# Tuning a nanobody against excinuclease ABC subunit C

The target is excinuclease ABC subunit C from Roseivirga, or possibly one domain of it, a protein of nucleotide excision repair. The site spans a strand, nearby helices and loops, and the end of the chain.

Target: MAYGGSVYILTNKNKTTLYTGVTSDLGARLRQHRNKAFPNSFTARYNLTVLVYMEHFSSIEEAIQREKAIKAKTRANKEKLIDSVNPNWDDLANEVLNW

Starting nanobody: QVQLVESGGGLVQAGGSLRLSCAASGYIDRILIIGWFRQAPGKEREGVAAMLADGNFTLYADSVKGRFTISRDKGKNTVYLQMDSLKPEDTATYYCAARLNNGGPEPVYQWGQGTQVTVSS

Co-folded model of the target and the binder:
């Protein structure tokens, strides 16, 4: 019901690599990354620590479908999506974790 | 420049409800995240609830989940905090705050003047 899922996009400091993910708890997922819970993961190996996009859905199934749609976009279209809500690509992780 | 003006605070008995409003004006396109903090006397200011300016993501402090709801009125650039099942522990000055999209390494926030919420037992 209120638990749903979130779709998010991470990037590295230099903004050269994008990663799209889906999770039932974005804060917990970001804390796992910060604590190096999965040191061999793609996001850990490529230092993808900058949260540039997020979107929440009331069901995890909707979030999964949105994740698939975003992953199917070209790099240019993923950038347009990020730009539409976060034109300066500010890191939003601190607000998710500490608001 | 962005201006934030809160309203809707007051005195309410425990178990009651209040709705706070935050009217945003000025260069509101710079707002990336908008929401509410609170500060009780002698305590650190703490986050209560926030939303992305486009409305597609919300955050809540654990202490208020299920009792408070953040929402917006797109036509009036107004963000609301519906506060239900209020407890004496919710007594605080409530501040509207906006995280601006500034492009730098440190976030820049704009703050409202605050509105007092007092919950009597």
């Amino acid at each position: 019901m209120a638990y749903g899922g979130s779709v998010y996009i991470l990037t590295n400091k230099n903004k050269t690599t994008l990663y799209t993910g889906v999770t039932s708890d974005l804060g917990a997922r970001l804390r796992q990354h910060r604590n190096k819970a999965f040191p061999n993961s793609f996001t850990a190996r490529y230092n993808l620590t900058v949260l540039v996009y997020m979107e929440h859905f009331s069901s995890i199934e909707e979030a999964i479908q949105r994740e698939k749609a975003i992953k199917a976009k070209t790099r240019a279209n993923k950038e347009k999506l990020i730009d539409s809500v976060n034109p300066n690509w500010d890191d939003l992780a601190n607000e998710v974790l500490n608001w | 420049q962005v201006q934030l003006v809160e309203s809707g605070g007051g005195l309410v008995q425990a178990g009651g409800s209040l709705r706070l409003s935050c009217a945003a004006s000025g260069y509101i396109d710079r707002i990336l995240i908008i929401g509410w903090f609170r500060q009780a006397p002698g305590k650190e200011r703490e986050g209560v609830a926030a939303m992305l300016a486009d409305g597609n993501f919300t955050l809540y402090a654990d202490s208020v989940k299920g009792r408070f709801t953040i929402s917006r009125d797109k036509g009036k650039n107004t963000v609301y905090l519906q506060m239900d099942s209020l407890k004496p522990e919710d007594t605080a000055t409530y501040y509207c705050a906006a995280r601006l999209n500034n492009g730098g390494p440190e976030p820049v926030y704009q703050w409202g003047q605050g509105t007092q919420v007092t919950v009597s037992s």

Numbering is sequential along each chain, with no antibody scheme. All structures and outcomes come from comparing predicted complexes, not from measurement. Each variant is compared with the working design, the best so far.

## 1. D54E/F57E

Problem: In the binder's CDR2, D54 rests on target V85, and F57 lies against target L26, M54, E55 and H56. What do two glutamates do?

Solution: Computed binding goes down sharply, and no reliable pose emerges. Trading a well-packed ring for a charge beside target E55 is a plausible cause.

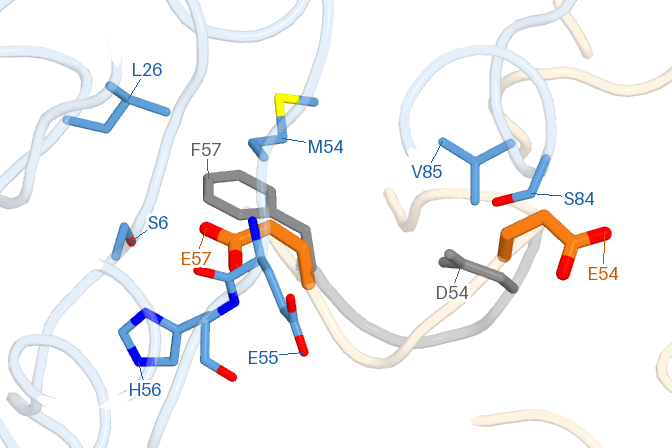
D54E/F57E overlaid on the earlier pose near target M54, E55 and V85, with old side chains gray, new ones orange and target residues blue. Only one of the repeated predictions is pictured each time, with dashes for its possible hydrogen bonds; the text counts only contacts that most of the models share.

## 2. L32E/L100F

Problem: Binder L32, in CDR1, touches target N86 and L92, while L100, in CDR3, grazes target D90. How does this pair fare?

Solution: The calculation strongly disfavors it. The binder docks differently, with E32 hydrogen-bonding to target S6 and touching G5 and T23, and F100 finding no lasting partner. A charge may suit the spot beside target L92 poorly.

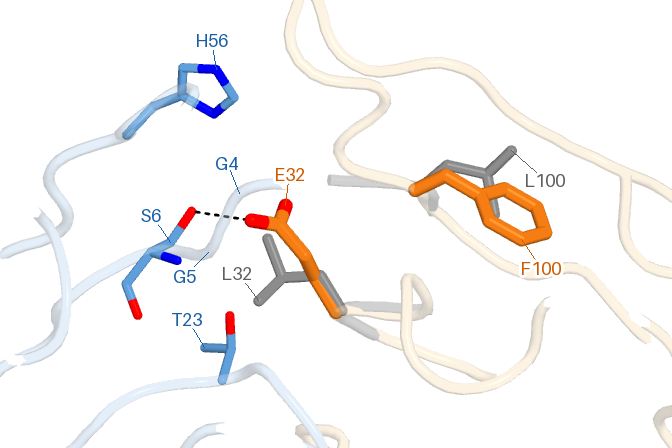
L32E/L100F near target G5, S6 and T23, with the old binder overlaid on the new pose.

## 3. A53S

Problem: Binder A53, in CDR2, has no persistent target contact. Does adding a hydroxyl matter?

Solution: The swap is predicted to improve binding and joins the working design. S53 only brushes target V85, and binder Y109 loses its packing on target W99, so the contacts do not explain the gain.

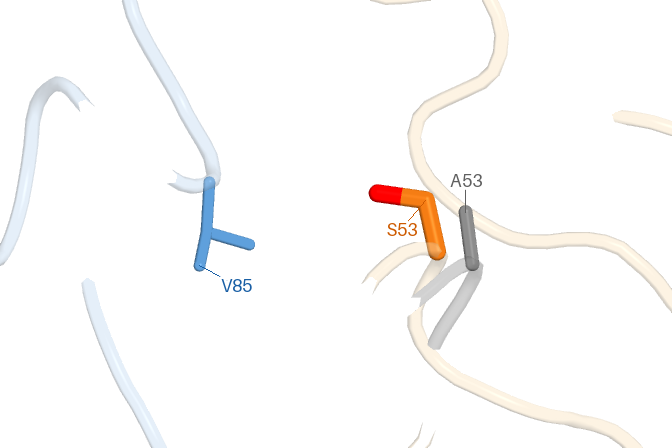
A53S beside target V85.

## 4. L52Y/Y109R

Problem: Binder L52, in CDR2, sits against target M54, V85 and L92. Binder Y109, in CDR3, touches and hydrogen-bonds to target E95. What follows from swapping both?

Solution: Predicted binding is greatly reduced, and the placement is uncertain. Either swap could be responsible.

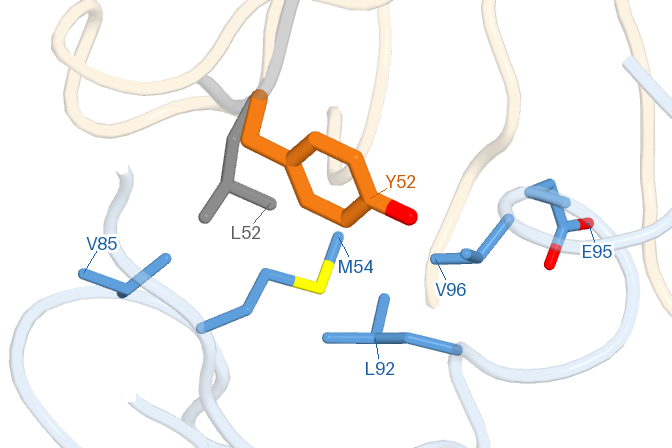
L52Y overlaid on the earlier pose among target M54, V85 and L92.

## 5. F57G/N101D

Problem: Binder F57 covers target L26 and M54 through H56. Binder N101, in CDR3, hydrogen-bonds to target N86, N88 and D90 and touches P87. What do glycine and aspartate do?

Solution: The variant is far inferior by the score and lacks a trustworthy pose. Glycine removes the ring, and aspartate puts negative charge near target D90; both may hurt.

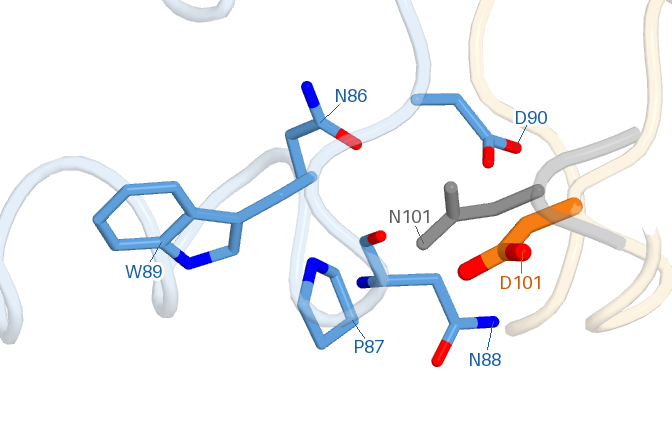
N101D overlaid on the earlier pose beside target N86 through D90.

## 6. D54H/N101Y

Problem: Binder D54 touches target V85, and binder N101 bonds to the target's N86–D90 loop. How do two rings compare?

Solution: Computed binding goes down. H54 still meets target V85, while Y101 lies on P87 and N88 without the hydrogen bonds. Their loss may be a cost that small gains at binder L32 and N56 fail to offset.

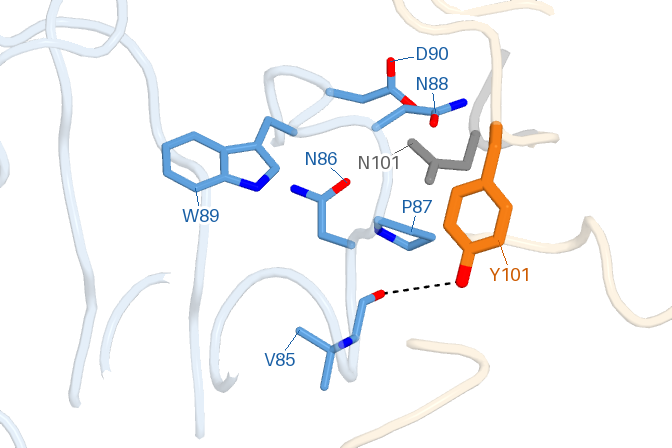
N101Y beside target N86, P87, N88 and D90.

## 7. Y109R

Problem: Binder Y109 leans on target E95 and hydrogen-bonds to it. What does arginine alone do here?

Solution: It is predicted to impair binding severely, leaving no dependable pose. Although arginine could pair with glutamate, the ring's shape seems to matter more. This swap alone could account for variant 4.

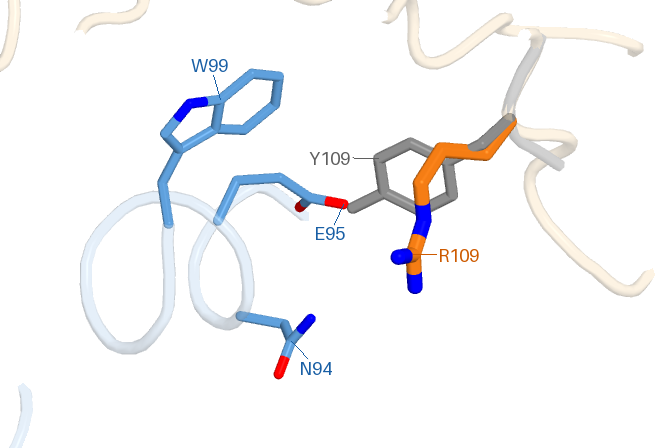
Y109R overlaid on the earlier pose near target E95 and W99.

## 8. G35K/L52K

Problem: Binder G35, in CDR1, skims target W99, and binder L52 contacts target M54, V85 and L92. What is the effect of two lysines?

Solution: Predicted binding is much reduced. K35 forms a salt bridge with target E95, and K52 bonds to the M54 backbone but leaves V85 and L92. Binder F37 also loses target W99. The new polar contacts probably cannot repay the lost hydrophobic packing.

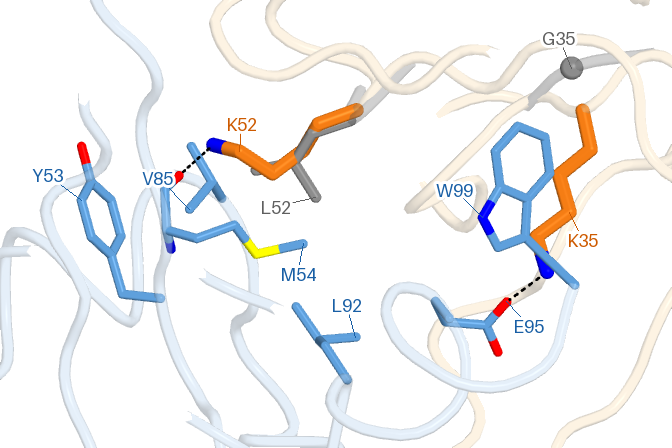
G35K/L52K among target M54, V85, L92, E95 and W99.

## 9. A50F/N56S

Problem: In CDR2, binder A50 touches target W99, and binder N56 pairs backbone to backbone with target H56. How does the score respond?

Solution: Predicted binding is essentially unchanged, and the working design stays. F50 reaches target M54, E95 and V96 as well as W99, so more contact need not help. S56 keeps the backbone bond, which needs no particular side chain.

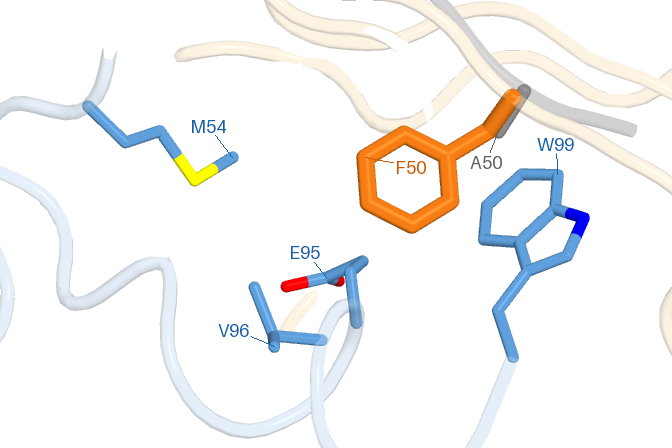
A50F among target M54, E95, V96 and W99.

## 10. A97G/R99K

Problem: In CDR3, binder A97 grazes target W99. Binder R99 forms salt bridges with target D90 and E95 and bonds to the D91 backbone. What do these conservative swaps do?

Solution: They are strongly disfavored by the calculation. K99 keeps target D91 and E95 but loses D90, and G97 has no stable contact. Lysine may bridge partners less well than arginine, or glycine may loosen the loop.

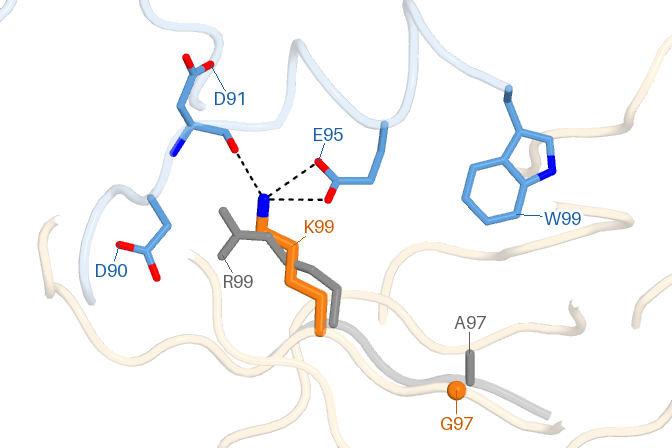
A97G/R99K near target D90, D91, E95 and W99.

## 11. L32F/F57M

Problem: Binder L32 meets target N86 and L92, and binder F57 covers target L26 and the M54–H56 strand. What happens if both change but stay hydrophobic?

Solution: Computed binding drops steeply, with no convincing pose. Shape apparently matters at one or both positions.

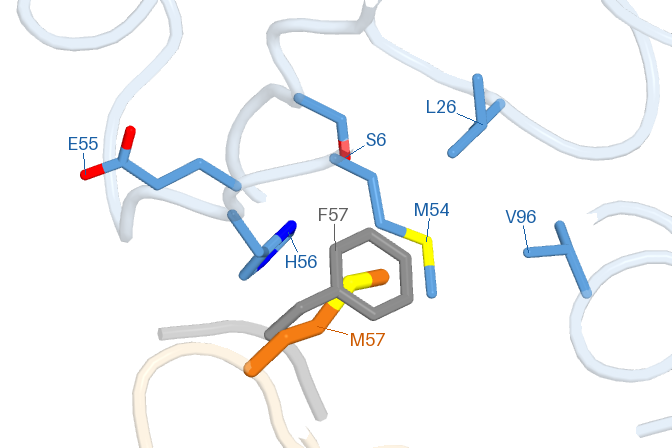
F57M near target L26, M54, E55 and H56.

## 12. I33L/D54N

Problem: Binder I33, in CDR1, contacts target L92, E95 and W99, and binder D54 rests on target V85. What do an isomer and an amide do?

Solution: The variant is superior by the score, and both swaps are carried forward. Each keeps its partners, and binder Y109 regains target W99. Leucine may fit better, or a neutral residue may better suit V85 on this acidic target.

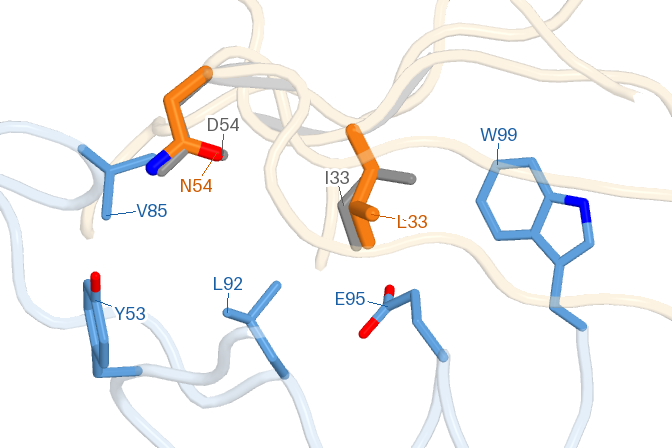
I33L/D54N near target V85, L92, E95 and W99.

## 13. G35S

Problem: Binder G35 lies just within reach of target W99. What does a small side chain do?

Solution: Predicted binding is reduced. S35 holds no contact, binder L33 loses target L92 and W99, and binder W36 loses its backbone bond to W99. Although binder L59 now touches that tryptophan, any side chain at 35 seems to disturb its seat.

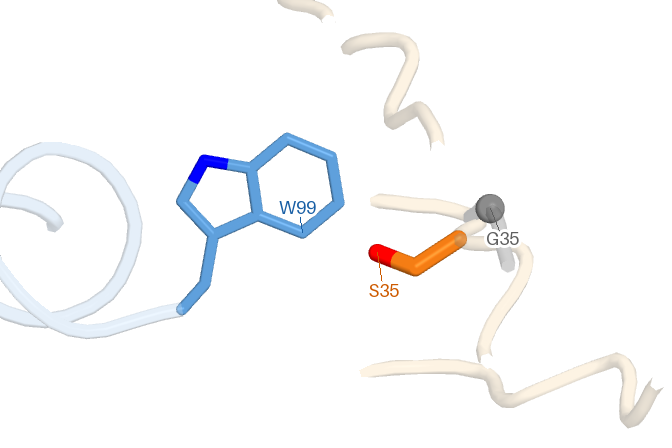
G35S beside target W99.

## 14. L33I/N101S

Problem: Binder L33 touches target L92, E95 and W99, and binder N101 bonds to target N86, N88 and D90. How do isoleucine and serine compare?

Solution: The calculation disfavors them. I33 misses target L92, and binder L52 leaves V85. S101 bonds to N88 and D90 but lets go of N86 and P87. Thinner packing is a likely cause, with neither swap isolated.

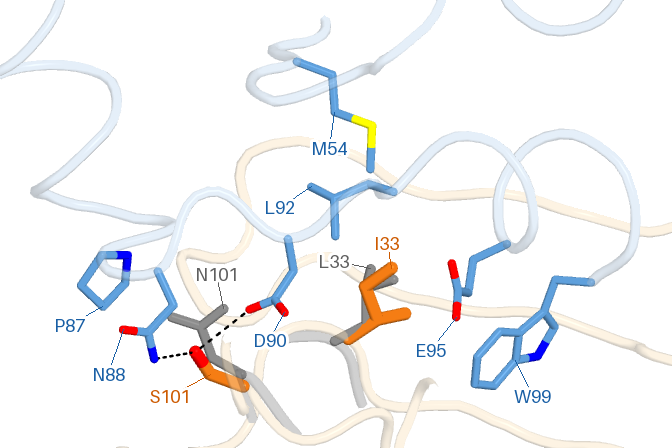
L33I/N101S near target P87, N88, D90 and L92.

## 15. F57I/G104P

Problem: Binder F57 spans target L26 and M54 through H56, while G104, in CDR3, brushes target D90. What do isoleucine and proline do?

Solution: They are predicted to impair binding greatly. I57 reaches only target M54, binder N56 loses its backbone bond to target H56, and P104 still just brushes D90. The flat ring probably steadies the strand pairing, though proline may also contribute.

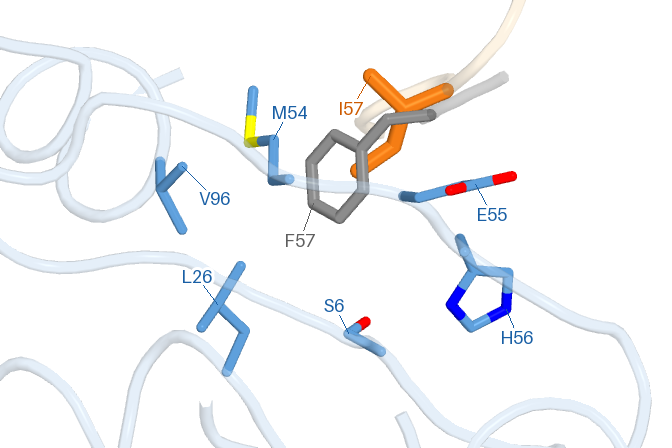
F57I near target L26, M54, E55 and H56.

## 16. N54F/F57S

Problem: Binder N54 touches target V85, and binder F57 lies along the target strand. What if the ring moves from 57 to 54?

Solution: Computed binding goes far down. F54 contacts target Y53, M54, V85 and L92, but S57 hardly meets the strand, and binder W36 and A49 lose their backbone bonds to target W99. A ring at 54 apparently cannot substitute for one at 57.

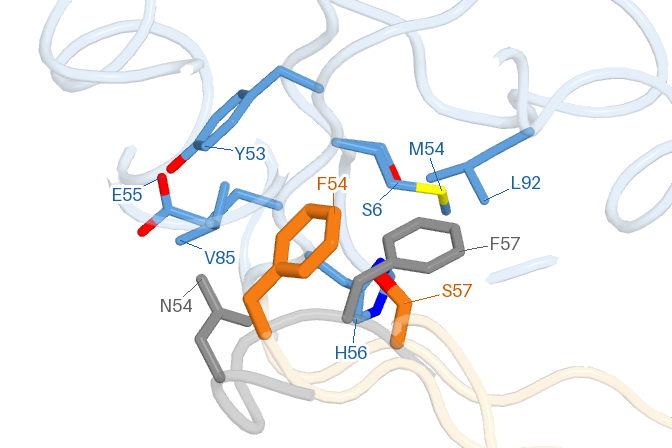
N54F/F57S near target Y53 through H56, V85 and L92.

## 17. N56R/N101K

Problem: Binder N56 pairs with the backbone of target H56, and binder N101 hydrogen-bonds to the target's N86–D90 loop. What do two positive charges do?

Solution: Predicted binding is improved, and both swaps enter the working design. R56 keeps the backbone bond and adds a salt bridge to target E55, despite nearby target R66. K101 retains only target P87. Binder L32, F57 and L59 gain target D90, V96 and W99 respectively, while binder L52 loses M54. Charge complementarity may outweigh the lost hydrogen bonds, but neither swap can take sole credit.

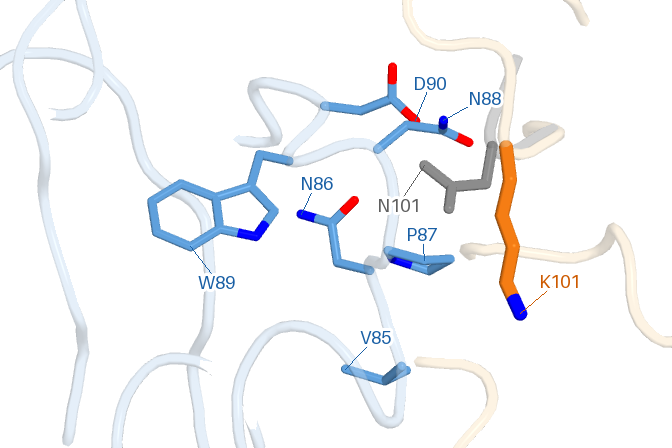
N101K beside target N86, P87, N88 and D90.

## 18. G35P/A97I

Problem: Binder G35 and A97 each lightly touch target W99. How do larger residues fare?

Solution: The variant is inferior by the score. P35 still skims target W99 and I97 makes no lasting contact, while binder L33, W36 and A49 lose their hold on the tryptophan. Added bulk may again unseat it.

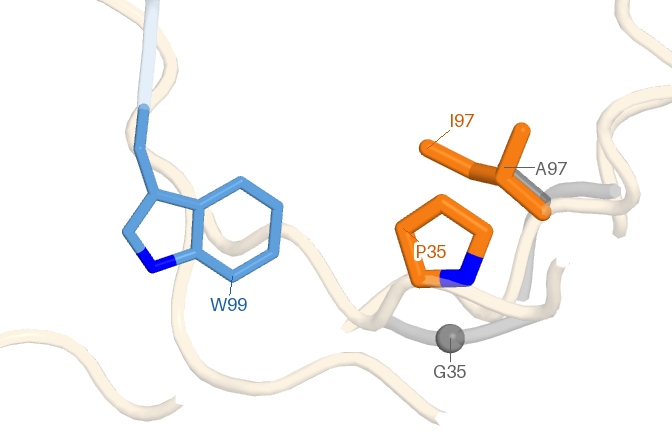
G35P/A97I beside target W99.

## 19. L59R

Problem: Binder L59, in CDR2, rests on target V96 and W99. What does arginine change?

Solution: Computed binding stays about level, so the swap is not kept. R59 preserves both contacts and bonds to both backbones, and binder R99 gains a salt bridge to target D90. The cost of partly burying a charge may cancel these gains.

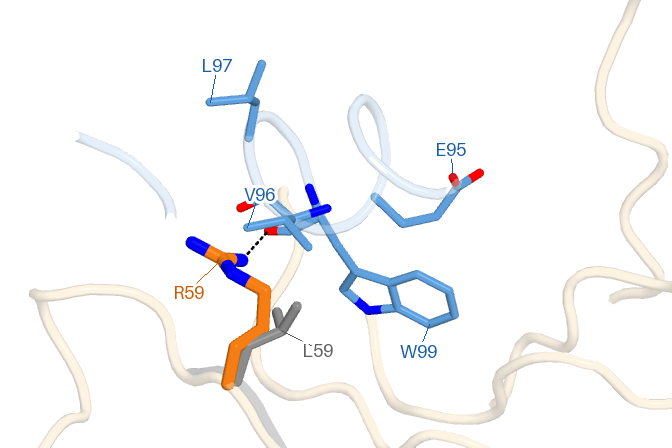
L59R near target V96 and W99.

## What the target wants

Variant 17 is the best overall, carrying I33L/A53S/D54N/N56R/N101K. It is far superior to the start by the score, with a confidently predicted interface.

Final nanobody: QVQLVESGGGLVQAGGSLRLSCAASGYIDRILLIGWFRQAPGKEREGVAAMLSNGRFTLYADSVKGRFTISRDKGKNTVYLQMDSLKPEDTATYYCAARLKNGGPEPVYQWGQGTQVTVSS

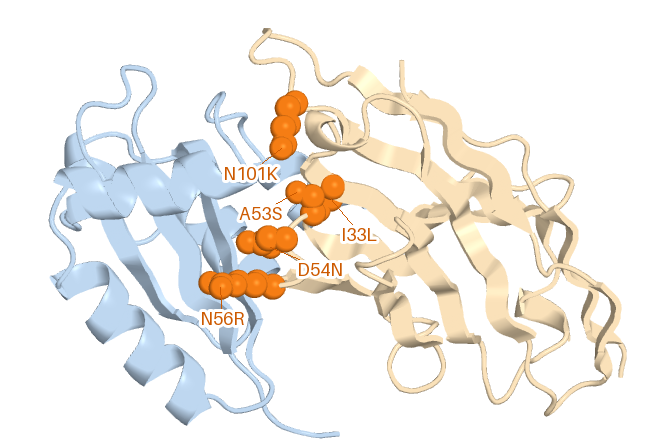
The final complex, with the target pale blue, the binder pale orange and side chains that differ from the start as orange spheres.

The predictions favor a snug seat for the target's terminal W99, lined by binder L33, F37, A50, L59 and Y109 and held by the backbones of W36, G47 and A49. Glycine at 35 appears to leave the necessary room.

On the target's M54–H56 strand, they favor phenylalanine at binder 57; every variant replacing it falls far behind, though always with a second swap. Beside it, position 56 supplies a backbone bond and, as arginine, pairs with target E55. Around target V85 and L92, the favored set is leucine at binder 32 and 52, serine at 53 and neutral asparagine at 54. Target E95 is best met by binder R99 and Y109, while binder N102 and G103 offer backbone bonds to D90. Lysine at 101 is favored in company with R56.

The calculations argue against side chains at 35, arginine at 109, and combinations that put charges in place of the hydrophobic residues at 32, 52 or 57. Extra contacts at 50 or 59 bring no predicted gain in the variants tried.